Editing a minibinder against an archaeal NusA-like factor

The target is a NusA-like transcription termination signal-binding factor from Archaea, possibly a single domain of it.

Target sequence: MMEKQKTVYDLELIKIINLFENITKARVKDAFYMKEVLTFIVFEGDMFKALGKNLVNLHRIEELLKKKVKIVEFNNDLVKFTANLIFPYKVKSITVEDKIVTIIDDDTKTKGLIIGAKAQNLRQYESVVKKYFDIEEIKVV

Starting binder sequence: DKYWEPFAQYRKDGKAILGLRWGYHYLLLVFDESVSDDKIQELALDIDEKELKTVEEVKELVKKHGLELLSIEEFKFKKN

Predicted complex (target, then binder):
Amino acid sequence: MMEKQKTVYDLELIKIINLFENITKARVKDAFYMKEVLTFIVFEGDMFKALGKNLVNLHRIEELLKKKVKIVEFNNDLVKFTANLIFPYKVKSITVEDKIVTIIDDDTKTKGLIIGAKAQNLRQYESVVKKYFDIEEIKVV
Amino acid sequence: DKYWEPFAQYRKDGKAILGLRWGYHYLLLVFDESVSDDKIQELALDIDEKELKTVEEVKELVKKHGLELLSIEEFKFKKN
């Protein structure tokens, strides 16, 4: 059942998730680091709670953690969730066929940023998406 | 941290919102719900590429994309 174990149990992350939920009252679906950026996935509809009115929750969290955070809103639509996860990178299209998610774009720099060094970012996107959707792979073309 | 960059895109209370940050300075660009996510994402990518340094430059680019702001909200926090 719990297959996302690449990052393994990080007790610091568990404590950080609890802090986030206590401050924001948003429900955290997942959390991970990507290239030193602490990323929270919150349930659909909880983005405003997470940021807070006048961004007070975002500011408080970043002050307490002494690092920038990224907040991603979950969506039950695989394509829309993938788009949210890679924000702010806009790509030409995202398609799904035979359990393969294909991110399509013409800009080499954008594709490189999505993939990351040694495909590190792409593998993490795959790992996160696989928790919630029945997919085999995410490709960038 | 030298110019406005997108950090969030979401919807709330019948409005579409694009968040920009520059260090500890933030802008929330508020659009009507009828503005599509694709149009906001096009704007966000363009903002990310143009290295804009003023609110006026952001407003001008929004207008160039054919979009109308319902409001713009600015927040500044001190670095600790």
């Amino acid at each position: 059942m719990m297959e996302k174990q690449k990052t393994v149990y990080d007790l610091e992350l568990i404590k950080i998730i609890n802090l986030f939920e206590n401050i924001t009252k948003a429900r955290v679906k997942d959390a991970f680091y990507m290239k030193e950026v602490l990323t929270f996935i919150v349930f659909e509809g909880d983005m405003f709670k997470a940021l807070g009115k006048n961004l007070v929750n975002l500011h408080r969290i970043e002050e307490l953690l002494k690092k920038k955070v990224k907040i991603v809103e979950f969506n039950n639509d695989l394509v829309k969730f993938t788009a949210n996860l890679i924000f702010p990178y806009k790509v030409k299209s995202i398609t799904v066929e035979d359990k393969i998610v294909t991110i399509i774009d013409d800009d080499t720099k954008t594709k490189g940023l999505i993939i990351g060094a040694k495909a590190q970012n792409l593998r993490q996107y795959e790992s996160v998406v696989k928790k919630y959707f029945d997919i085999e792979e995410i490709k960038v073309v | 941290d030298k110019y406005w960059e997108p950090f969030a895109q979401y919807r709330k209370d019948g409005k579409a919102i694009l968040g920009l940050r520059w260090g500890y300075h933030y802008l929330l660009l508020v659009f009507d719900e009828s503005v599509s996510d694709d149009k906001i994402q096009e704007l966000a990518l363009d903002i990310d590429e143009k290295e804009l340094k003023t609110v006026e430059e952001v407003k001008e680019l929004v207008k160039k994309h054919g979009l109308e702001l319902l409001s713009i909200e600015e927040f500044k926090f001190k670095k600790n």

All structures and changes in binding described here were predicted by computer, and none was measured in the lab.

1. The thing to know about W22R and Q41R is that together they greatly strengthened the predicted interaction. Binder position 22, in strand 2, made no lasting target contact as either residue. In helix 1, Q41 had reached only the target's K90, whereas R41 lay along F87, P88, Y89 and K90 and hydrogen-bonded to the backbone of A83 and Y89. That pointed to R41, although a paired change could not settle the credit. This design became the reference, the best so far and the basis for further edits.

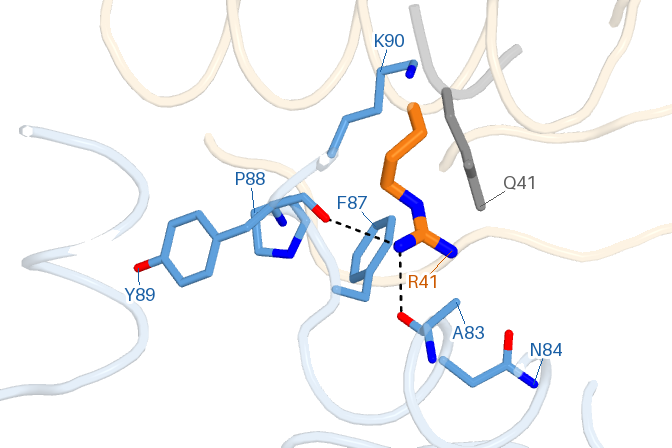
Q41R beside target A83 and F87 to K90, with the old side chain in gray, the new one in orange and target residues in blue. In every panel, a dashed line is a polar contact in that particular model; some don't hold up in repeat predictions, and the text doesn't count them.

2. The R41Q variant was predicted to bind less strongly than the reference. Glutamine lost the backbone hydrogen bonds and kept only the contact with target K90, and a salt bridge from binder D37 to target K80 did not compensate. Because R22 stayed in place, this step isolated a contribution from R41. Arginine's reach and hydrogen-bond donors seemed well suited to the target's backbone carbonyls, and it was retained.

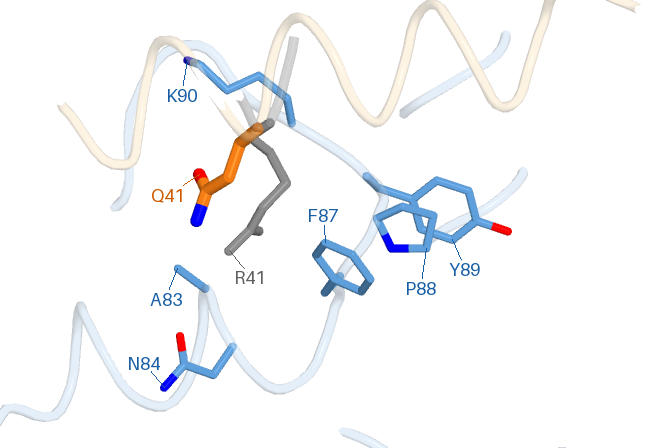
R41Q with target A83, N84 and F87 to K90.

3. Bottom line on A8M: much poorer predicted binding. A8, in the binder's strand 1, had just grazed target L51 and F87. Methionine made fuller contact with L51, but the neighboring binder residue F7 lost its own hold on that leucine. I would infer that the larger side chain crowded a surface that already fitted well. Alanine stayed.

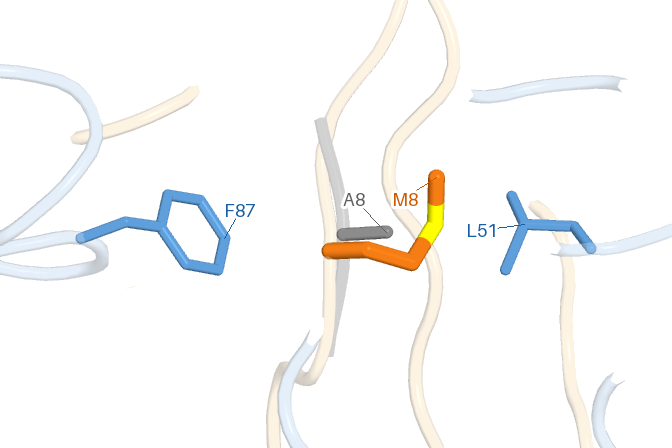
A8M with target L51 and F87.

4. With R21I on the binder, predicted affinity roughly matched the reference. R21, in strand 2, had formed a salt bridge with target E62 while lying against the like-charged K68. Isoleucine gave up the salt bridge and only brushed K68. Losing an attraction and a repulsion together may have left little net change, and the edit was not kept.

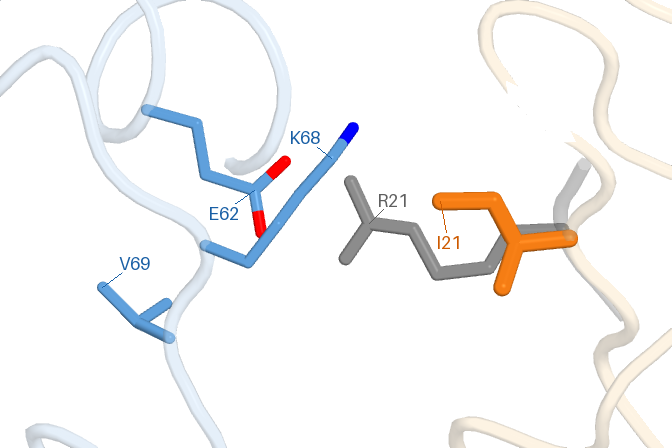
R21I with target E62, K68 and V69.

5. A44R was predicted to be a major setback. A44, in the binder's helix 1, had sat at the edge of contact with target F87 and P88. The arginine variant could not be placed reliably on the target, so there were no new contacts to interpret. A long, charged side chain may simply not have fitted so close to that loop. The reference was unchanged.

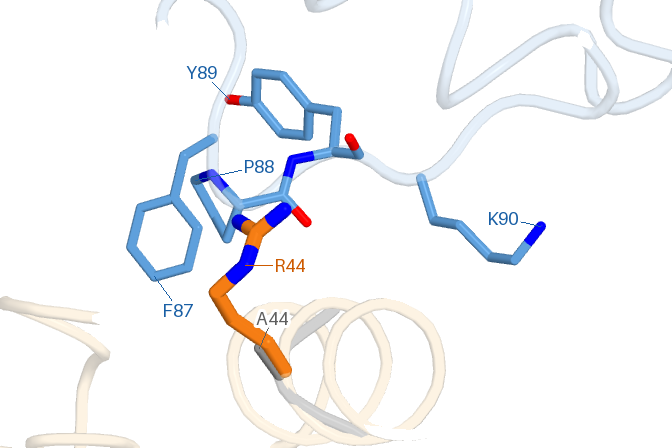
A44R, with the variant laid onto the earlier design's pose, near target F87 to K90.

6. The thing to know about N80M is that it strengthened the modelled interaction. The binder's last residue made only glancing contact with target E63, whether as asparagine or as methionine, so the contacts did not explain the gain. The edit was carried forward into a new reference.

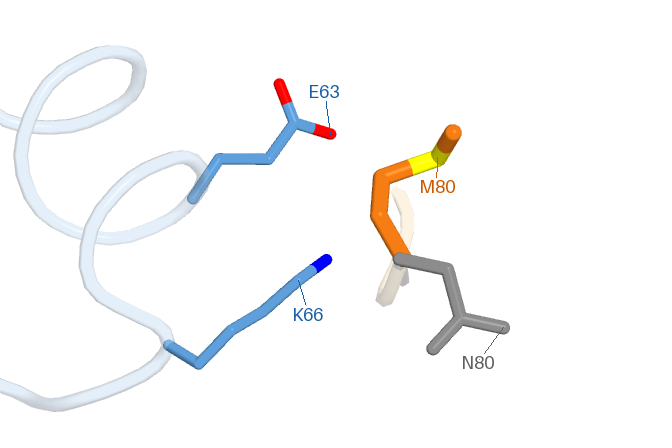
N80M near target E63 and K66.

7. The variant combining R41Q and E42A was predicted to bind far less strongly. In helix 1, glutamine again gave up the arginine's backbone hydrogen bonds and kept only target K90. A42 rested against K90, which E42 had hardly reached, while binder D38 lost contact with it. Removing an acid near that lysine may have added to the known cost of R41Q, but E42A was not tested alone. Both edits were dropped.

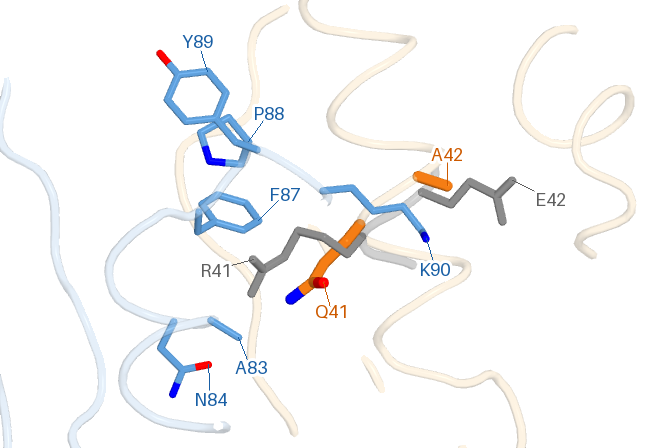
R41Q and E42A with target A83, N84 and F87 to K90.

8. Bottom line on R41W: much poorer predicted binding. The model found no dependable arrangement for this complex. Tryptophan offered plenty of surface, but its rigid ring presumably could not reproduce the way arginine followed the target's F87 to K90 loop while donating hydrogen bonds to A83 and Y89. R41 remained.

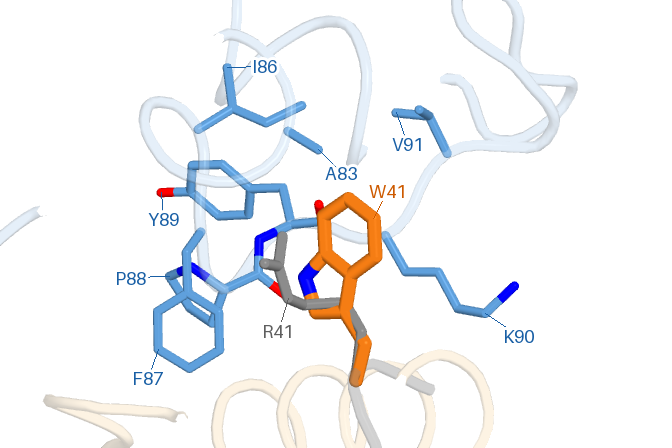
R41W with target A83 and I86 to V91.

9. With K12R on the binder, computed affinity was about level with the reference. Both side chains, at this strand 1 position, leaned against target F48. The swap preserved the positive charge and the long aliphatic stem, which may be all that this contact used. Lysine stayed.

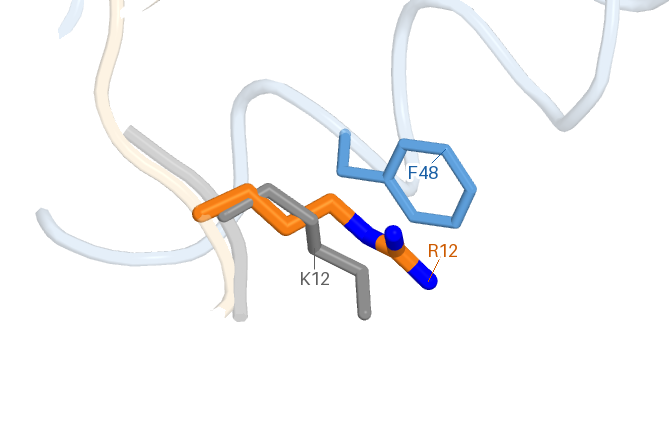
K12R beside target F48.

10. F77L was a setback for predicted binding. In the binder's C-terminal loop, leucine touched the same target residues as phenylalanine had, L55 and H59. The variant even gained contacts, from binder Y24 to target H59 and E63 and from the backbone of binder K78 to H59. The contacts therefore gave no clear reason for the loss, though the broad aromatic ring may have fitted this patch better. F77 was kept.

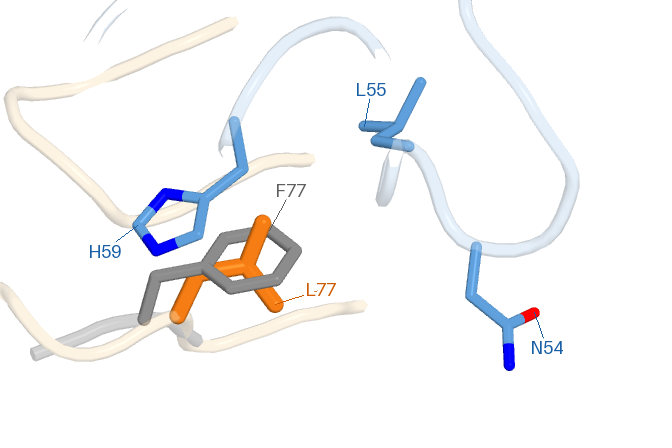
F77L with target N54, L55 and H59.

11. The thing to know about F7V and A8V is that together they greatly weakened the predicted interaction. F7, in strand 1, had covered target L51, L55 and L58, whereas valine only skimmed L55, L58 and F87. V8 reached L51 and L55, and binder F77 lost contact with L55. Removing a large ring from this leucine patch was a plausible cause, but enlarging position 8 had already been costly, so the blame could not be divided. Neither edit was kept.

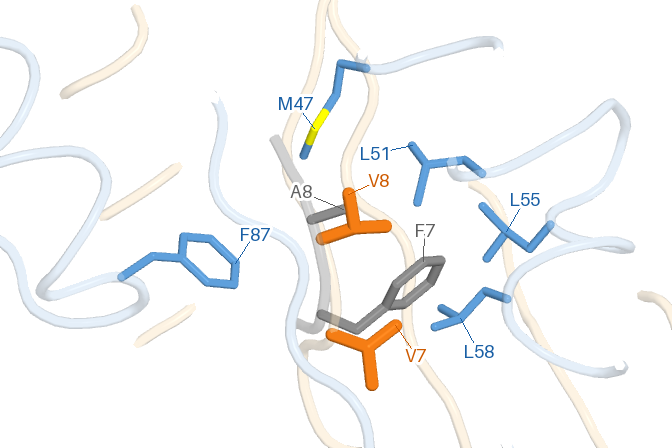
F7V and A8V with target M47, L51, L55, L58 and F87.

12. The variant carrying R41W and F77Y was computed to bind much less strongly. This time W41 could be placed, against target A83, Y89 and K90, but it made none of arginine's backbone hydrogen bonds. Y77 kept target H59 and traded the L55 contact for a hydrogen bond to the backbone of N54. R41W alone had been damaging enough to account for the result, so little could be concluded about tyrosine. The reference stood.

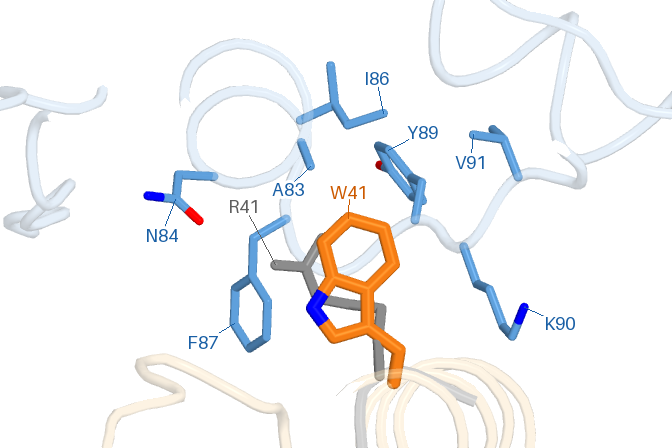
R41W with target A83, N84, I86, F87 and Y89 to V91.

13. Bottom line on A8L: poorer predicted binding. Like methionine, leucine settled against target L51, and binder F7 lost that contact, this time along with L55. Binder R41 also came away from target Y89, and a new salt bridge between binder E49 and target K109 did not rescue the design. This supported the idea that bulk at position 8 disturbs the seating of F7, and alanine was retained.

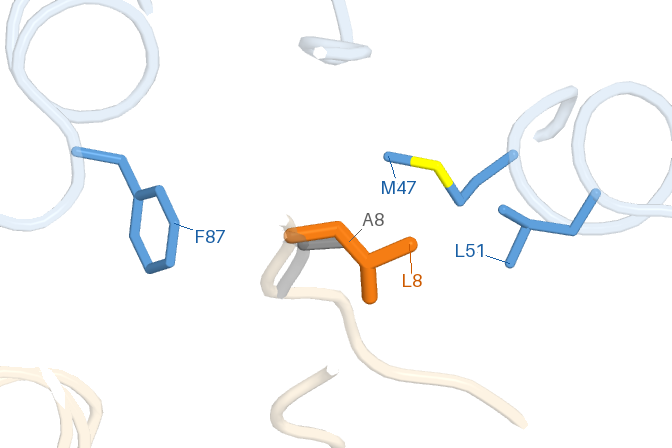
A8L with target M47, L51 and F87.

14. With L45Q on the binder, predicted affinity rose far above the reference. L45, in helix 1, had simply rested against target Y89 and K90. Glutamine kept the Y89 contact and added hydrogen bonds to T110 and the backbone of K90, along with a main-chain hydrogen bond to P88. Strand 1 gained too: binder E5 met target K68, A8 met M47, and F7 formed a main-chain hydrogen bond with I71. The amide apparently satisfied polar groups that leucine could not, and may have helped seat the whole binder. This became the new reference.

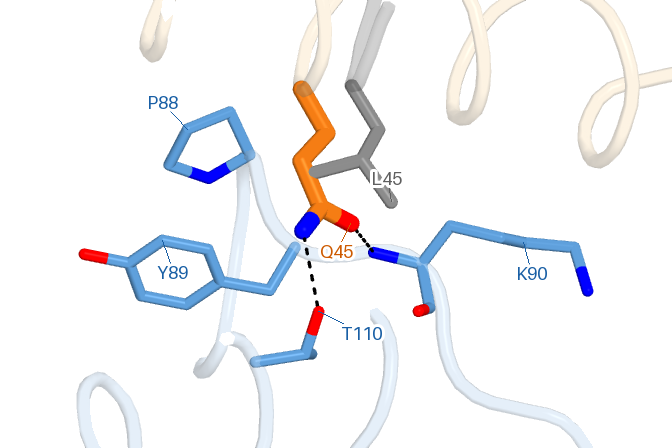
L45Q with target P88, Y89, K90 and T110.

15. R41E was predicted to be a severe setback. Glutamate formed salt bridges with target K80 and K90, but lost the backbone hydrogen bonds and the contacts with F87, P88 and Y89. The strand 1 contacts gained in the previous step also disappeared. Pairing with nearby lysines seemed a poor substitute for engaging the backbone carbonyls, to which a carboxylate cannot donate hydrogen bonds. R41 stayed.

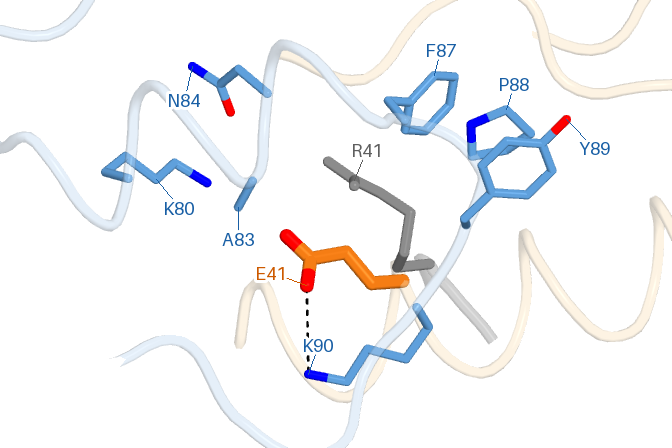
R41E with target K80, A83, N84 and F87 to K90.

16. The thing to know about Y10H is that it left the predicted interaction essentially alone. Y10, in strand 1, had touched target M47 and L51, and the smaller histidine kept only M47. Its contact with L51 therefore appeared dispensable. With nothing gained, the edit was not adopted.

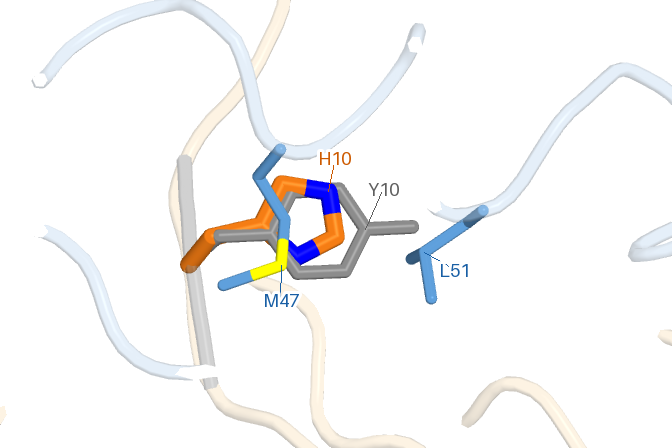
Y10H with target M47 and L51.

17. The variant with E5T and A44S was predicted to bind about as strongly as the reference. In strand 1, threonine lost the salt bridge from E5 to target K68 and found no stable replacement. In helix 1, serine added a hydrogen bond to the backbone of target P88. The effects may have cancelled, or both may have been small. Serine's fit, where arginine had fared badly, suggested that position 44 had room for a small side chain. Neither edit was carried forward.

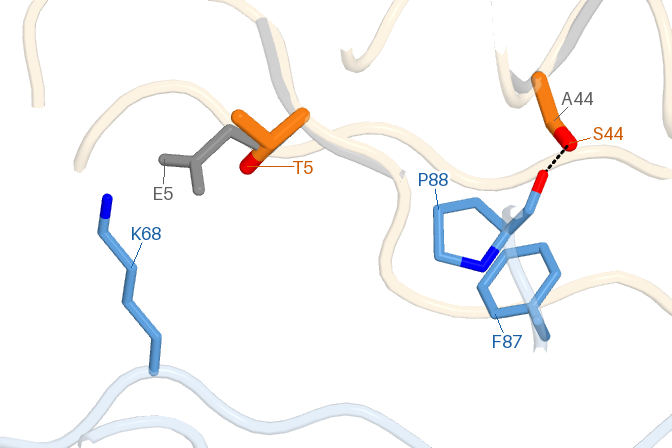
A44S and E5T with target K68, F87 and P88.

18. Bottom line on R41A: much poorer predicted binding. Alanine touched only target K90 and made neither backbone hydrogen bond. As with glutamate, binder E5 lost target K68 and binder F7 lost its hydrogen bond to I71. Since a small residue also fared badly, the earlier losses were probably due to the missing arginine as much as to what replaced it. The edit was dropped.

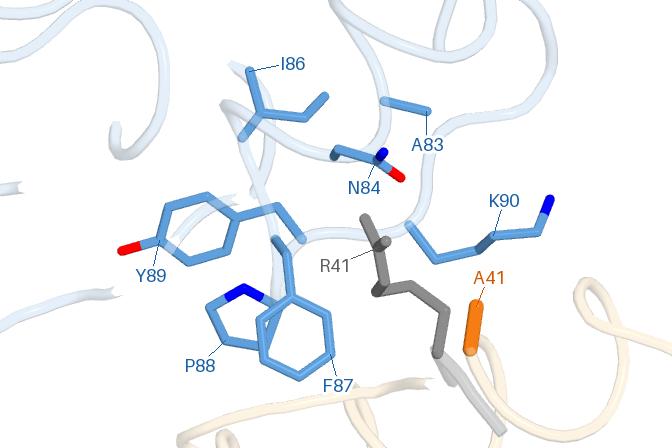
R41A with target A83, N84 and I86 to K90.

The best design overall came from step 14 and carried W22R, Q41R, L45Q and N80M. Its interface was modelled with confidence, and it was predicted to bind far better than the starting design.

Final binder sequence: DKYWEPFAQYRKDGKAILGLRRGYHYLLLVFDESVSDDKIRELAQDIDEKELKTVEEVKELVKKHGLELLSIEEFKFKKM

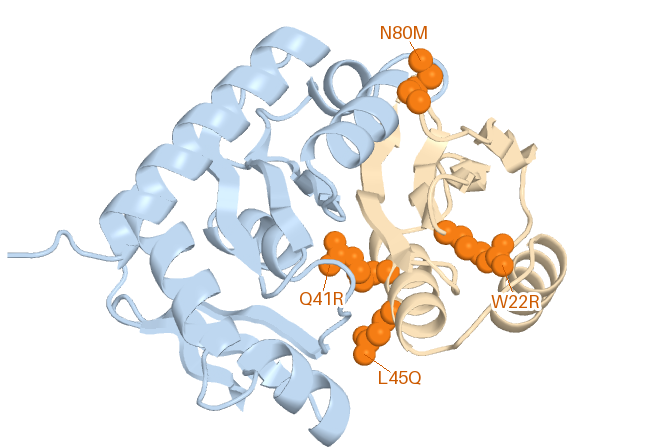
The final complex, with the target in pale blue, the binder in pale orange and side chains that differ from the start as orange spheres.

For this target, the predictions favor a binder that hydrogen-bonds to the exposed backbone around A83 and the F87 to K90 loop. Binder position 41 needed arginine, which outperformed glutamine, glutamate, tryptophan and alanine. At position 45, glutamine did far better than leucine and also reached target T110. Neighboring position 44 is best kept small, as alanine or perhaps serine.

The predictions also favor aromatic cover for the target's helical surface around L51, L55, L58 and H59. Binder F7, Y26, F75 and F77 supplied much of it, with F77 preferred to leucine and the case for F7 resting on its contacts and a paired edit. Position 8 did best as alanine. Methionine at binder position 80 helped for unclear reasons, while positions 10, 12 and 21 each tolerated the substitution tried. The changes to avoid are added bulk at 8 or 44, smaller replacements for the phenylalanines at the interface, and trading the backbone hydrogen bonds of R41 for salt bridges or a large ring.